Target: Cupin domain, from Actinomycetota, possibly one domain of a longer protein.

Target sequence: MTEILDLSRTYLHLNESGAEQLPVDDQFWERVISGALPLPGWLVAVFEFPEADDGEQGDSEMHPLGDEVHLCLSGAMSAVLEYDTGTKVIDFAAGEACQVPRGTWHRLVARQPSRIVSFTFGTGTEHRAAG

Starting design, a nanobody (VHH), numbered sequentially along the chain: EVQLVESGGGLVQPGGSLRLSCAASGRTEGIKAVGWFRQAPGQEREFVALIVIPSGYTDYSDSAKGRFTISRDNAKNTVYLQMNSLKPEDTGVYFCAAAVFDPHPRIYWGQGTQVTVSS

Predicted starting complex, target first:
């Protein structure tokens, strides 16, 4: 059945031939915390950064088995990439996307109120304090 | 960047009660759910109870229903597990876990607190 989705309230998990809808409700969080929500493919979701500098103090993450793409729907975003030799900041704004290659430690920071679409192959994701 | 510290475990006789606490510190604003899990020696960690933070929705494992109650104190960033009518089968290390989704699911775990139910 064809329907309109609000991807900030219902994420999509992409499999080989289609998309599974994941409503972000009480049962979603129950599945997350219990480990009963395996996501072996791509997750597509909208995230909101309601104020400037959202993400500045967040953890960094790294996806060892797949890339990640963030499309800026509105506002202005930065991807902060962390390398052994230092950090690199890549700015992107509405209509632009940032592709983060697998194995790259990174975090997202809003420079103003923003919304993004994330496409994440998150199998094996690791987290660490921003550095 | 979220730290969880459990407390309230101990030795208790069958039929007794304990109240476990899970105190969260750090960047707690992003916590969407808190759960209690337990693990007996040589067994897999098993779900006990959860609470979804925005809505207050709770759920329990079959073994916990009717005996355990999960609750929260938002002012103290603390979630409690009231355990009544304890049985030897409830013996194990109890862990709290906090779920954050920003922008990917992440679960933070506490260090665990020992609960021993024996006569």
């Amino acid at each position: 059945m064809t329907e309109i989705l609000d991807l900030s309230r219902t994420y999509l998990h992409l499999n080989e031939s289609g998309a599974e809808q994941l409503p972000v409700d009480d049962q979603f969080w129950e599945r997350v915390i219990s480990g009963a929500l395996p996501l072996p493919g791509w997750l597509v979701a909208v995230f909101e950064f309601p104020e400037a500098d959202d993400g500045e103090q967040g953890d960094s993450e790294m996806h060892p088995l797949g890339d990640e793409v963030h499309l800026c729907l509105s506002g202005a975003m930065s991807a902060v990439l962390e390398y052994d030799t230092g950090t690199k900041v890549i700015d992107f704004a509405a209509g632009e996307a940032c592709q983060v290659p697998r194995g790259t430690w990174h975090r997202l920071v809003a420079r103003q109120p923003s919304r993004i679409v994330s496409f994440t192959f998150g199998t094996g994701t690791e987290h660490r304090a921003a550095g | 960047e979220v730290q969880l510290v459990e407390s309230g475990g101990g030795l208790v006789q069958p039929g007794g009660s304990l109240r476990l606490s899970c105190a969260a510190s750090g960047r707690t604003e992003g916590i969407k759910a808190v759960g209690w899990f337990r693990q007996a020696p040589g067994q897999e960690r098993e779900f006990v109870a959860l609470i979804v933070i925005p809505s207050g929705y709770t759920d329990y494992s079959d073994s916990a229903k009717g005996r355990f109650t999960i609750s929260r104190d938002n002012a103290k960033n603390t979630v409690y597990l009231q355990m009544n009518s304890l049985k030897p089968e409830d013996t194990g290390v109890y862990f709290c876990a906090a779920a954050v989704f920003d922008p990917h699911p992440r679960i933070y775990w506490g260090q665990g607190t020992q609960v021993t139910v024996s006569s």

Every structure here, and every effect on binding described, comes from computation and not from a laboratory measurement.

## Round 1: Gly35Met/Ala98Phe

Changing Gly35 to Met and Ala98 to Phe brought a large predicted loss, so neither mutation was kept. Gly35 is in CDR1 and Ala98 in CDR3, the first and third of the binder's variable loops. Both small residues had lain close to the target's Ile33 with only slight contact. With the larger side chains, the model found no binding arrangement it could trust. A likely reason is bulk where there was little room, though the pair cannot be separated.

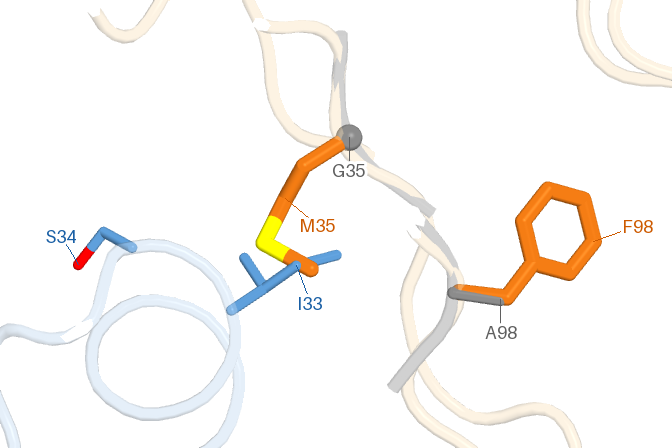
Gly35Met and Ala98Phe laid onto the earlier design's pose, near target residues Ile33 and Ser34, with the old side chains gray, the new ones orange and the target's blue. These views use one predicted model apiece and draw its polar contacts as dashes; the description keeps to bonds found in a majority of the models.

## Round 2: Gly30Tyr/Tyr57Lys

The modelled interface improved when CDR1 Gly30 became Tyr and CDR2 Tyr57 became Lys, and both were carried forward. Gly30 had made no lasting contact; Tyr30 packed on the target's Phe47 and hydrogen-bonded to its Asp53. At position 57, Tyr had packed on target Asp26. Lys kept that contact and added a salt bridge to Glu30. Positive charge plausibly suits this acidic patch, but the two mutations' shares of the gain are unknown.

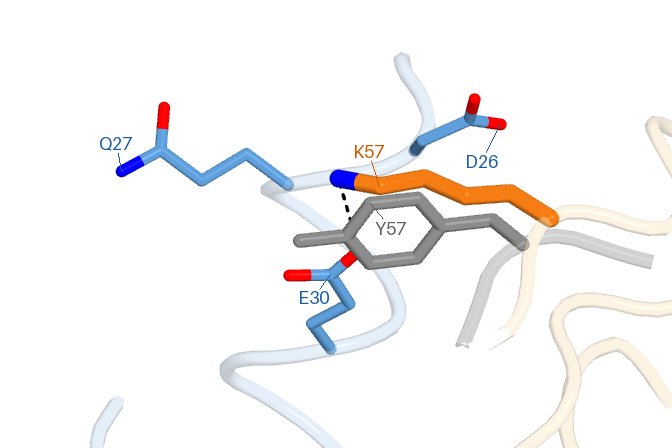
Tyr57Lys beside target residues Asp26, Gln27 and Glu30.

## Round 3: Asp102Arg

Replacing CDR3 Asp102 with Arg gave a predicted gain, and Arg102 joined the working design. Asp102 had packed against the target's Phe47. Arg102 instead used its side chain to hydrogen-bond to the backbone of target Glu48. Nearby, the binder's Arg27 switched its salt bridge from Asp53 to Asp54, and its Phe101 gained packing on Phe28 and Val32. Removing a negative charge from a loop facing an acidic surface probably helped.

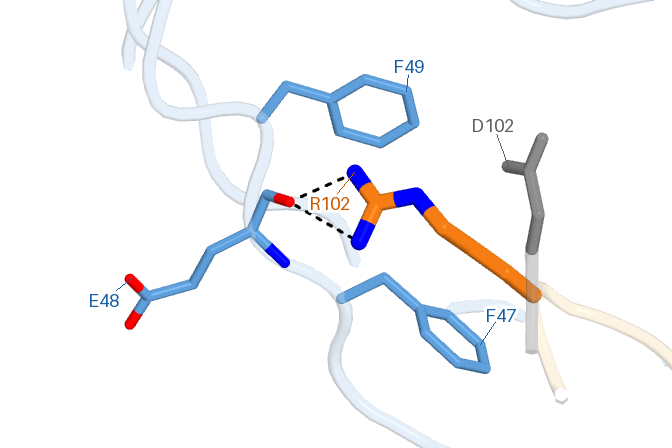
Asp102Arg beside target residues Phe47, Glu48 and Phe49.

## Round 4: Gly35Lys

Gly35 was changed again, this time to Lys alone, with a large predicted loss; the working design kept Gly. The glycine only grazed target Ile33, yet no reliable placement of the binder emerged once Lys replaced it. As a single mutation, this points to position 35 itself. A long, charged side chain is probably a poor fit where the original residue had none.

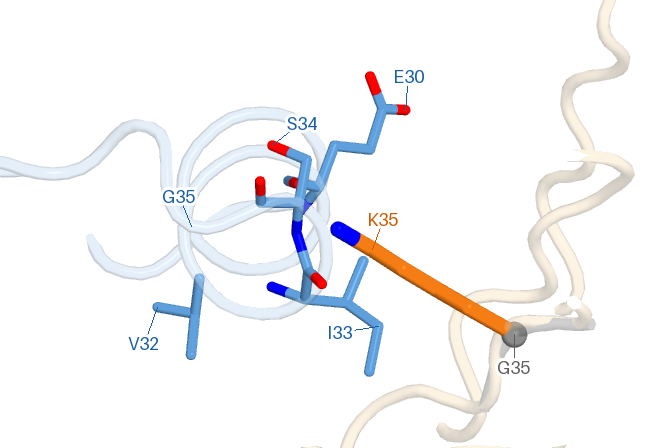
Gly35Lys laid onto the earlier design's pose, with target residues Glu30, Val32, Ile33, Ser34 and Gly35.

## Round 5: Pro103Ala

Pro103Ala, a single CDR3 mutation, was predicted to be far worse and was dropped. Pro103 had packed on the target's Phe47; in a shifted pose, Ala103 packed on Phe49 instead. Arg102 gained a salt bridge to target Glu51, but Arg27 lost its own to Asp54 and the binder's Val52 lost its packing on Trp29. With contacts both won and lost, they do not fully explain so large a drop.

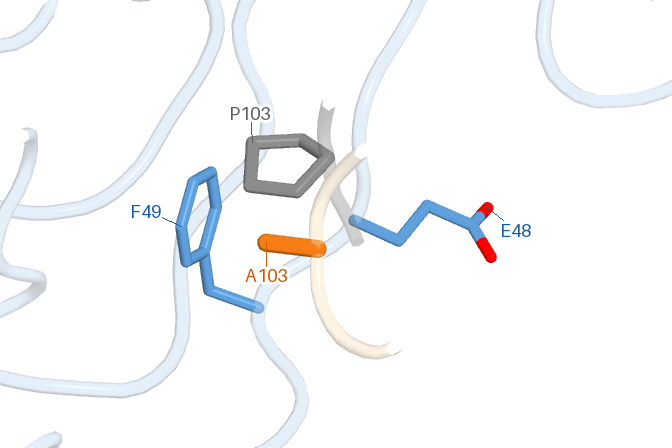
Pro103Ala, with the old binder laid onto the new pose, near target residues Glu48 and Phe49.

## Round 6: Gly26Thr/Pro103Ala/Arg106Gln

Pro103Ala returned alongside Gly26Thr in CDR1 and Arg106Gln in CDR3, and this time the modelled interface improved. All three entered the working design. Thr26 made only slight contact with target Ala129. Ala103 kept the packing on Phe47, while its backbone hydrogen-bonded to Glu61. Arg106 had formed a salt bridge with target Asp59 and packed on His127; Gln106 packed on Thr125 and hydrogen-bonded to its backbone through the side chain. The pose moved too, bringing the binder's Val2 against His127. Ala103 evidently depends on its surroundings, but which partner made it acceptable is unresolved.

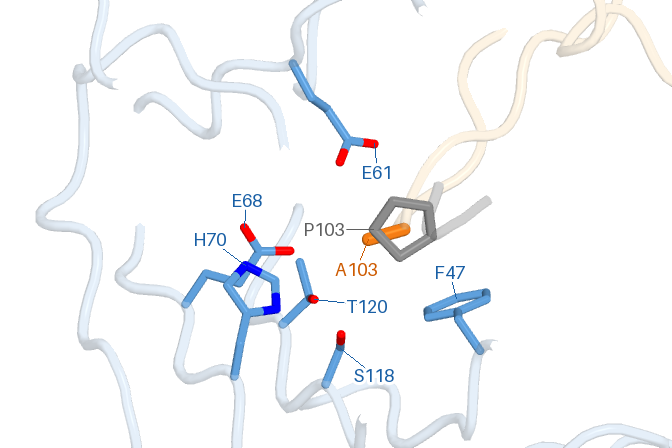
Pro103Ala among target residues Phe47, Glu61, Glu68, His70, Ser118 and Thr120.

## Round 7: Thr26Lys/Thr28Val

Two CDR1 mutations, Thr26Lys and Thr28Val, led to a large predicted loss, and the working design stayed unchanged. Lys26 came only loosely near the target's Gln57 and Asp59, while position 28 touched nothing steadily before or after. The clearer change was elsewhere: Val2 lost its backbone hydrogen bond and packing at target His127. The local contacts do not explain why, and the two mutations were not tested apart.

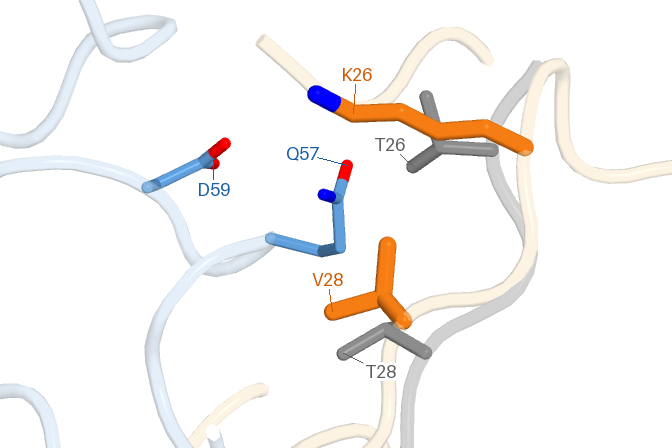
Thr26Lys and Thr28Val, with the old binder laid onto the new pose, near target residues Gln57 and Asp59.

## Round 8: Lys57Tyr/His104Asn

Putting Tyr back at CDR2 position 57 and changing CDR3 His104 to Asn was predicted to be far worse, so both were rejected. Tyr57 still packed on target Asp26 but gave up the salt bridge to Glu30. His104 had packed on Leu39, Leu43, Thr120, Gly122 and Thr125, with hydrogen bonds to Glu61, His127 and Gly122. Asn104 kept only a hydrogen bond to Glu61. Asn's smaller side chain may fill this pocket poorly, though the Tyr57 change could also have contributed.

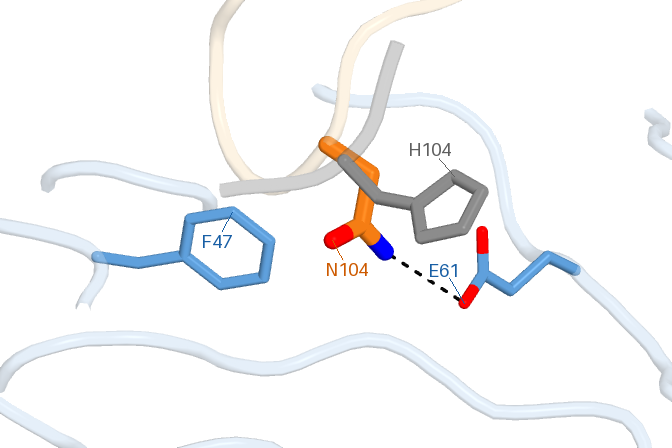
His104Asn, with the old binder laid onto the new pose, near target residues Phe47 and Glu61.

## Round 9: Pro105Thr

A single CDR3 mutation, Pro105Thr, caused a large predicted loss; Pro105 remained. The proline had packed on the target's Val32 and Leu39. Thr105 held on to Val32, reached Trp29 and hydrogen-bonded to Tyr11, but lost Leu39 as the whole pose shifted. Val2 also came away from His127. New local contacts were therefore not enough, perhaps because the loop needs proline's rigid ring.

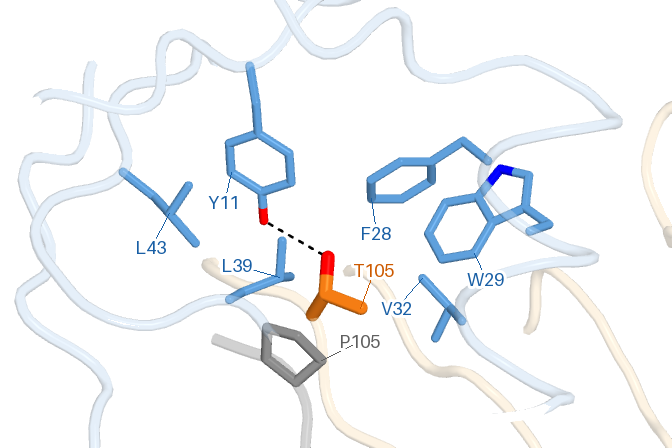
Pro105Thr among target residues Tyr11, Phe28, Trp29, Val32, Leu39 and Leu43.

## Round 10: Lys57His

Lys57His left the predicted binding about level, and the working design kept Lys. His57 still packed on target Asp26 and exchanged the salt bridge with Glu30 for a hydrogen bond. The binder's Ala99 lost its packing on Ile33, with no clear overall cost. Both side chains can offer a polar interaction to this acidic patch, which may be why they scored so alike.

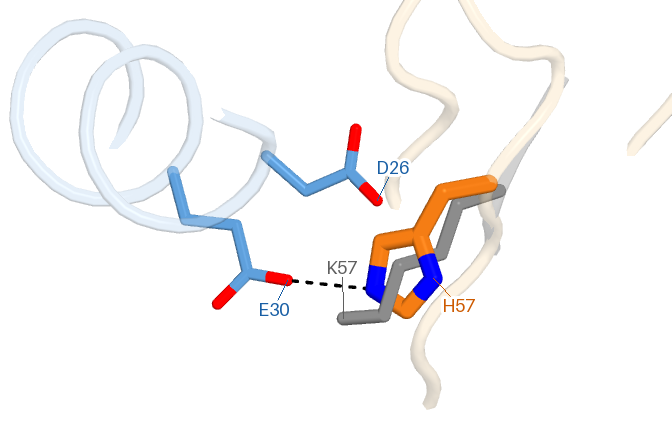
Lys57His beside target residues Asp26 and Glu30.

## Round 11: Lys57His/Phe101Met/Arg102Leu

Lys57His was tried again with two CDR3 mutations, Phe101Met and Arg102Leu. The trio gave a predicted gain, and all three were carried forward. Met101 kept Phe101's packing on the target's Tyr11, Trp29 and Phe47 but lost Leu43. Arg102 had hydrogen-bonded to the backbone of Asp59 and packed on Glu61; Leu102 packed on Asp59, Ser60, Glu61 and His127. Since His57 alone had changed little, the gain probably needed one or both CDR3 mutations, with Leu102's wider packing a possible contributor.

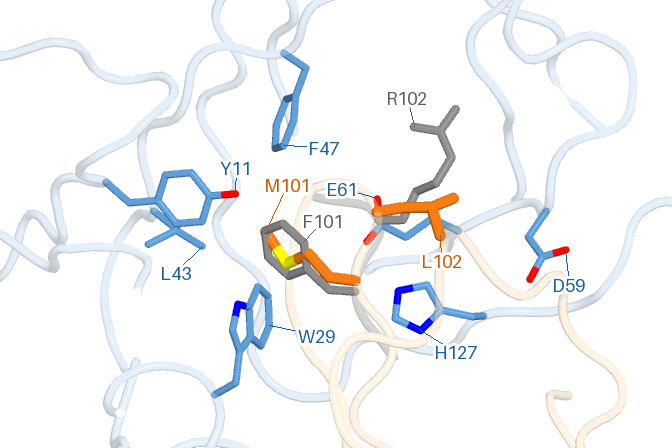
Arg102Leu and Phe101Met among target residues Tyr11, Trp29, Leu43, Phe47, Asp59, Glu61 and His127.

## Round 12: His104Gly

His104Gly, tested alone, was predicted to be far worse and was not adopted. The packing and hydrogen bonds of His104 disappeared, leaving Gly104 with a faint touch on target Phe47. The pose shifted, and Val2 again lost His127. New contacts, including a salt bridge from Arg27 to target Glu51, did not make up the difference. The simplest inference is that glycine, having no side chain, leaves the pocket empty.

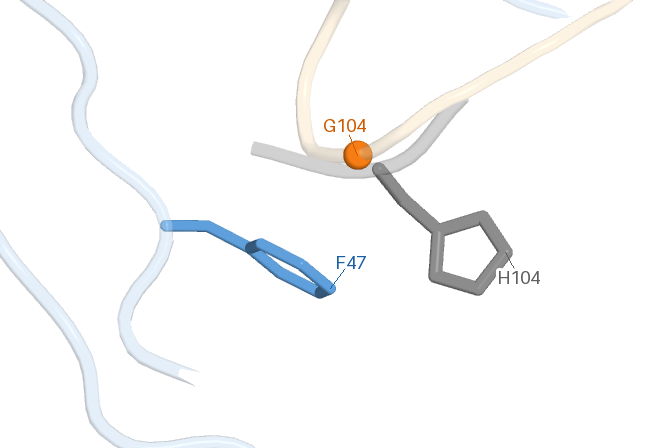
His104Gly, with the old binder laid onto the new pose, near target residue Phe47.

## Round 13: Ala99Ser/Val100His/His104Lys

Three CDR3 mutations, Ala99Ser, Val100His and His104Lys, together produced a large predicted loss, and none was kept. Ser99 held Ala99's packing on target Val32 and added Trp29, whereas His100 lost Val100's contact with His127. Lys104 formed a salt bridge with Glu61 and packed on Phe47, but gave up His104's broad set of contacts. One good charge pairing may not replace a well-filled pocket, although the blame cannot be assigned to a single mutation.

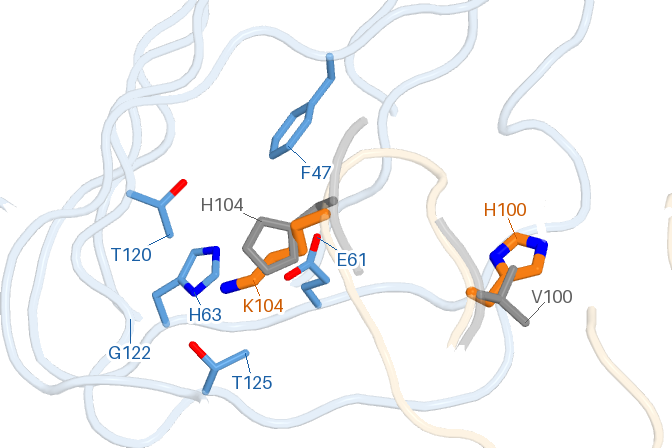
His104Lys and Val100His, with the old binder laid onto the new pose, among target residues Phe47, Glu61, His63, Thr120, Gly122 and Thr125.

## Round 14: Tyr108Lys

The modelled interface deteriorated, plainly but less drastically, when CDR3 Tyr108 became Lys; Tyr stayed. Tyr108 had packed on target His127 and hydrogen-bonded to both its side chain and backbone. Lys108 scarcely reached that residue. Gln106 picked up a hydrogen bond to the backbone of His127, but Val2 lost its own. Losing an aromatic ring beside a histidine is a reasonable explanation.

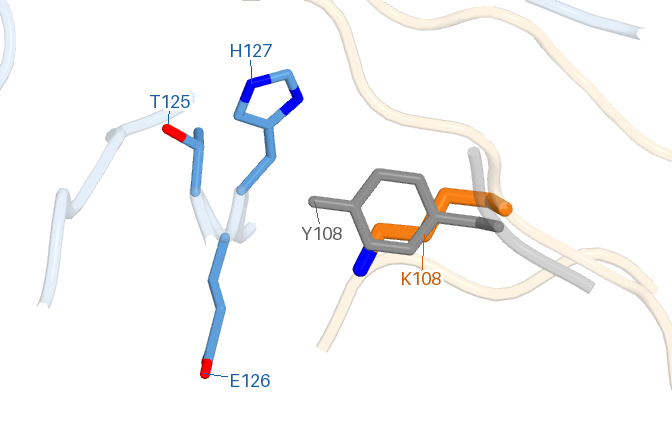
Tyr108Lys beside target residues Thr125, Glu126 and His127.

## Round 15: Leu50Arg/Val52His/Pro105Val

Leu50Arg and Val52His in CDR2, combined with Pro105Val in CDR3, gave a large predicted loss and were all discarded. Leu50 had packed on target Glu30, Val52 on Asp26 and Trp29, and Pro105 on Val32 and Leu39. The variant yielded no dependable pose, so its replacement contacts cannot be read. Polar side chains may suit the CDR2 positions badly, but no single mutation can be held responsible.

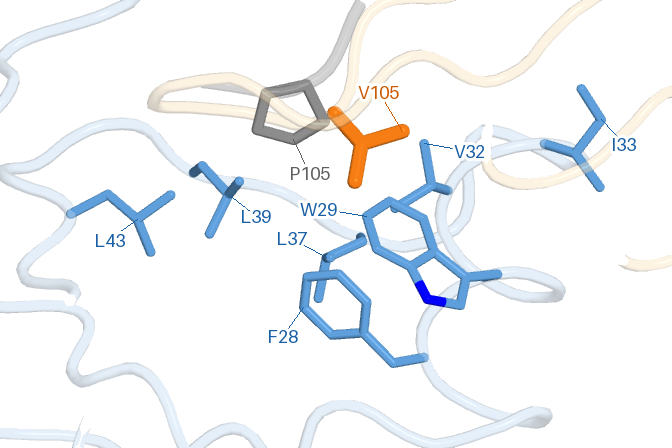
Pro105Val laid onto the earlier design's pose, among target residues Phe28, Trp29, Val32, Ile33, Leu37, Leu39 and Leu43.

## The overall best

The design from Round 11 finished as the best, with a large predicted gain over the start. It carries Gly26Thr, Gly30Tyr, Tyr57His, Phe101Met, Asp102Leu, Pro103Ala and Arg106Gln.

Best design: EVQLVESGGGLVQPGGSLRLSCAASTRTEYIKAVGWFRQAPGQEREFVALIVIPSGHTDYSDSAKGRFTISRDNAKNTVYLQMNSLKPEDTGVYFCAAAVMLAHPQIYWGQGTQVTVSS

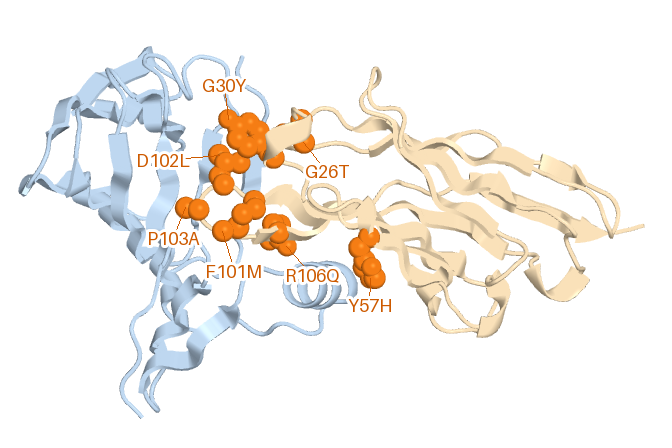
The whole final complex, with the target pale blue, the binder pale orange and the side chains that differ from the start shown as orange spheres.

## What this target wants from a binder

The predictions favor a CDR3 that fills the target's pocket and grips its rim. Position 104 matters most clearly: keep His, which packs around Leu39, Leu43 and Thr120 while hydrogen-bonding nearby. Gly failed there alone, and Asn and Lys failed in combinations. Keep Pro at 105, where Thr failed alone, and an aromatic Tyr at 108 to meet His127.

At 102, avoid the original negative charge: Arg improved on Asp, and Leu later did well in a combination. Met is acceptable at 101 in that same setting. Ala at 103 needs caution, since it failed alone but succeeded alongside Thr26 and Gln106.

In CDR2, position 57 favors a side chain that can engage both Asp26 and Glu30; Lys and His were nearly equivalent. Leu50 and Val52 are sensible to retain, though their replacements were tested only together. In CDR1, leave Gly35 small, and treat Tyr30 as promising but not proven on its own.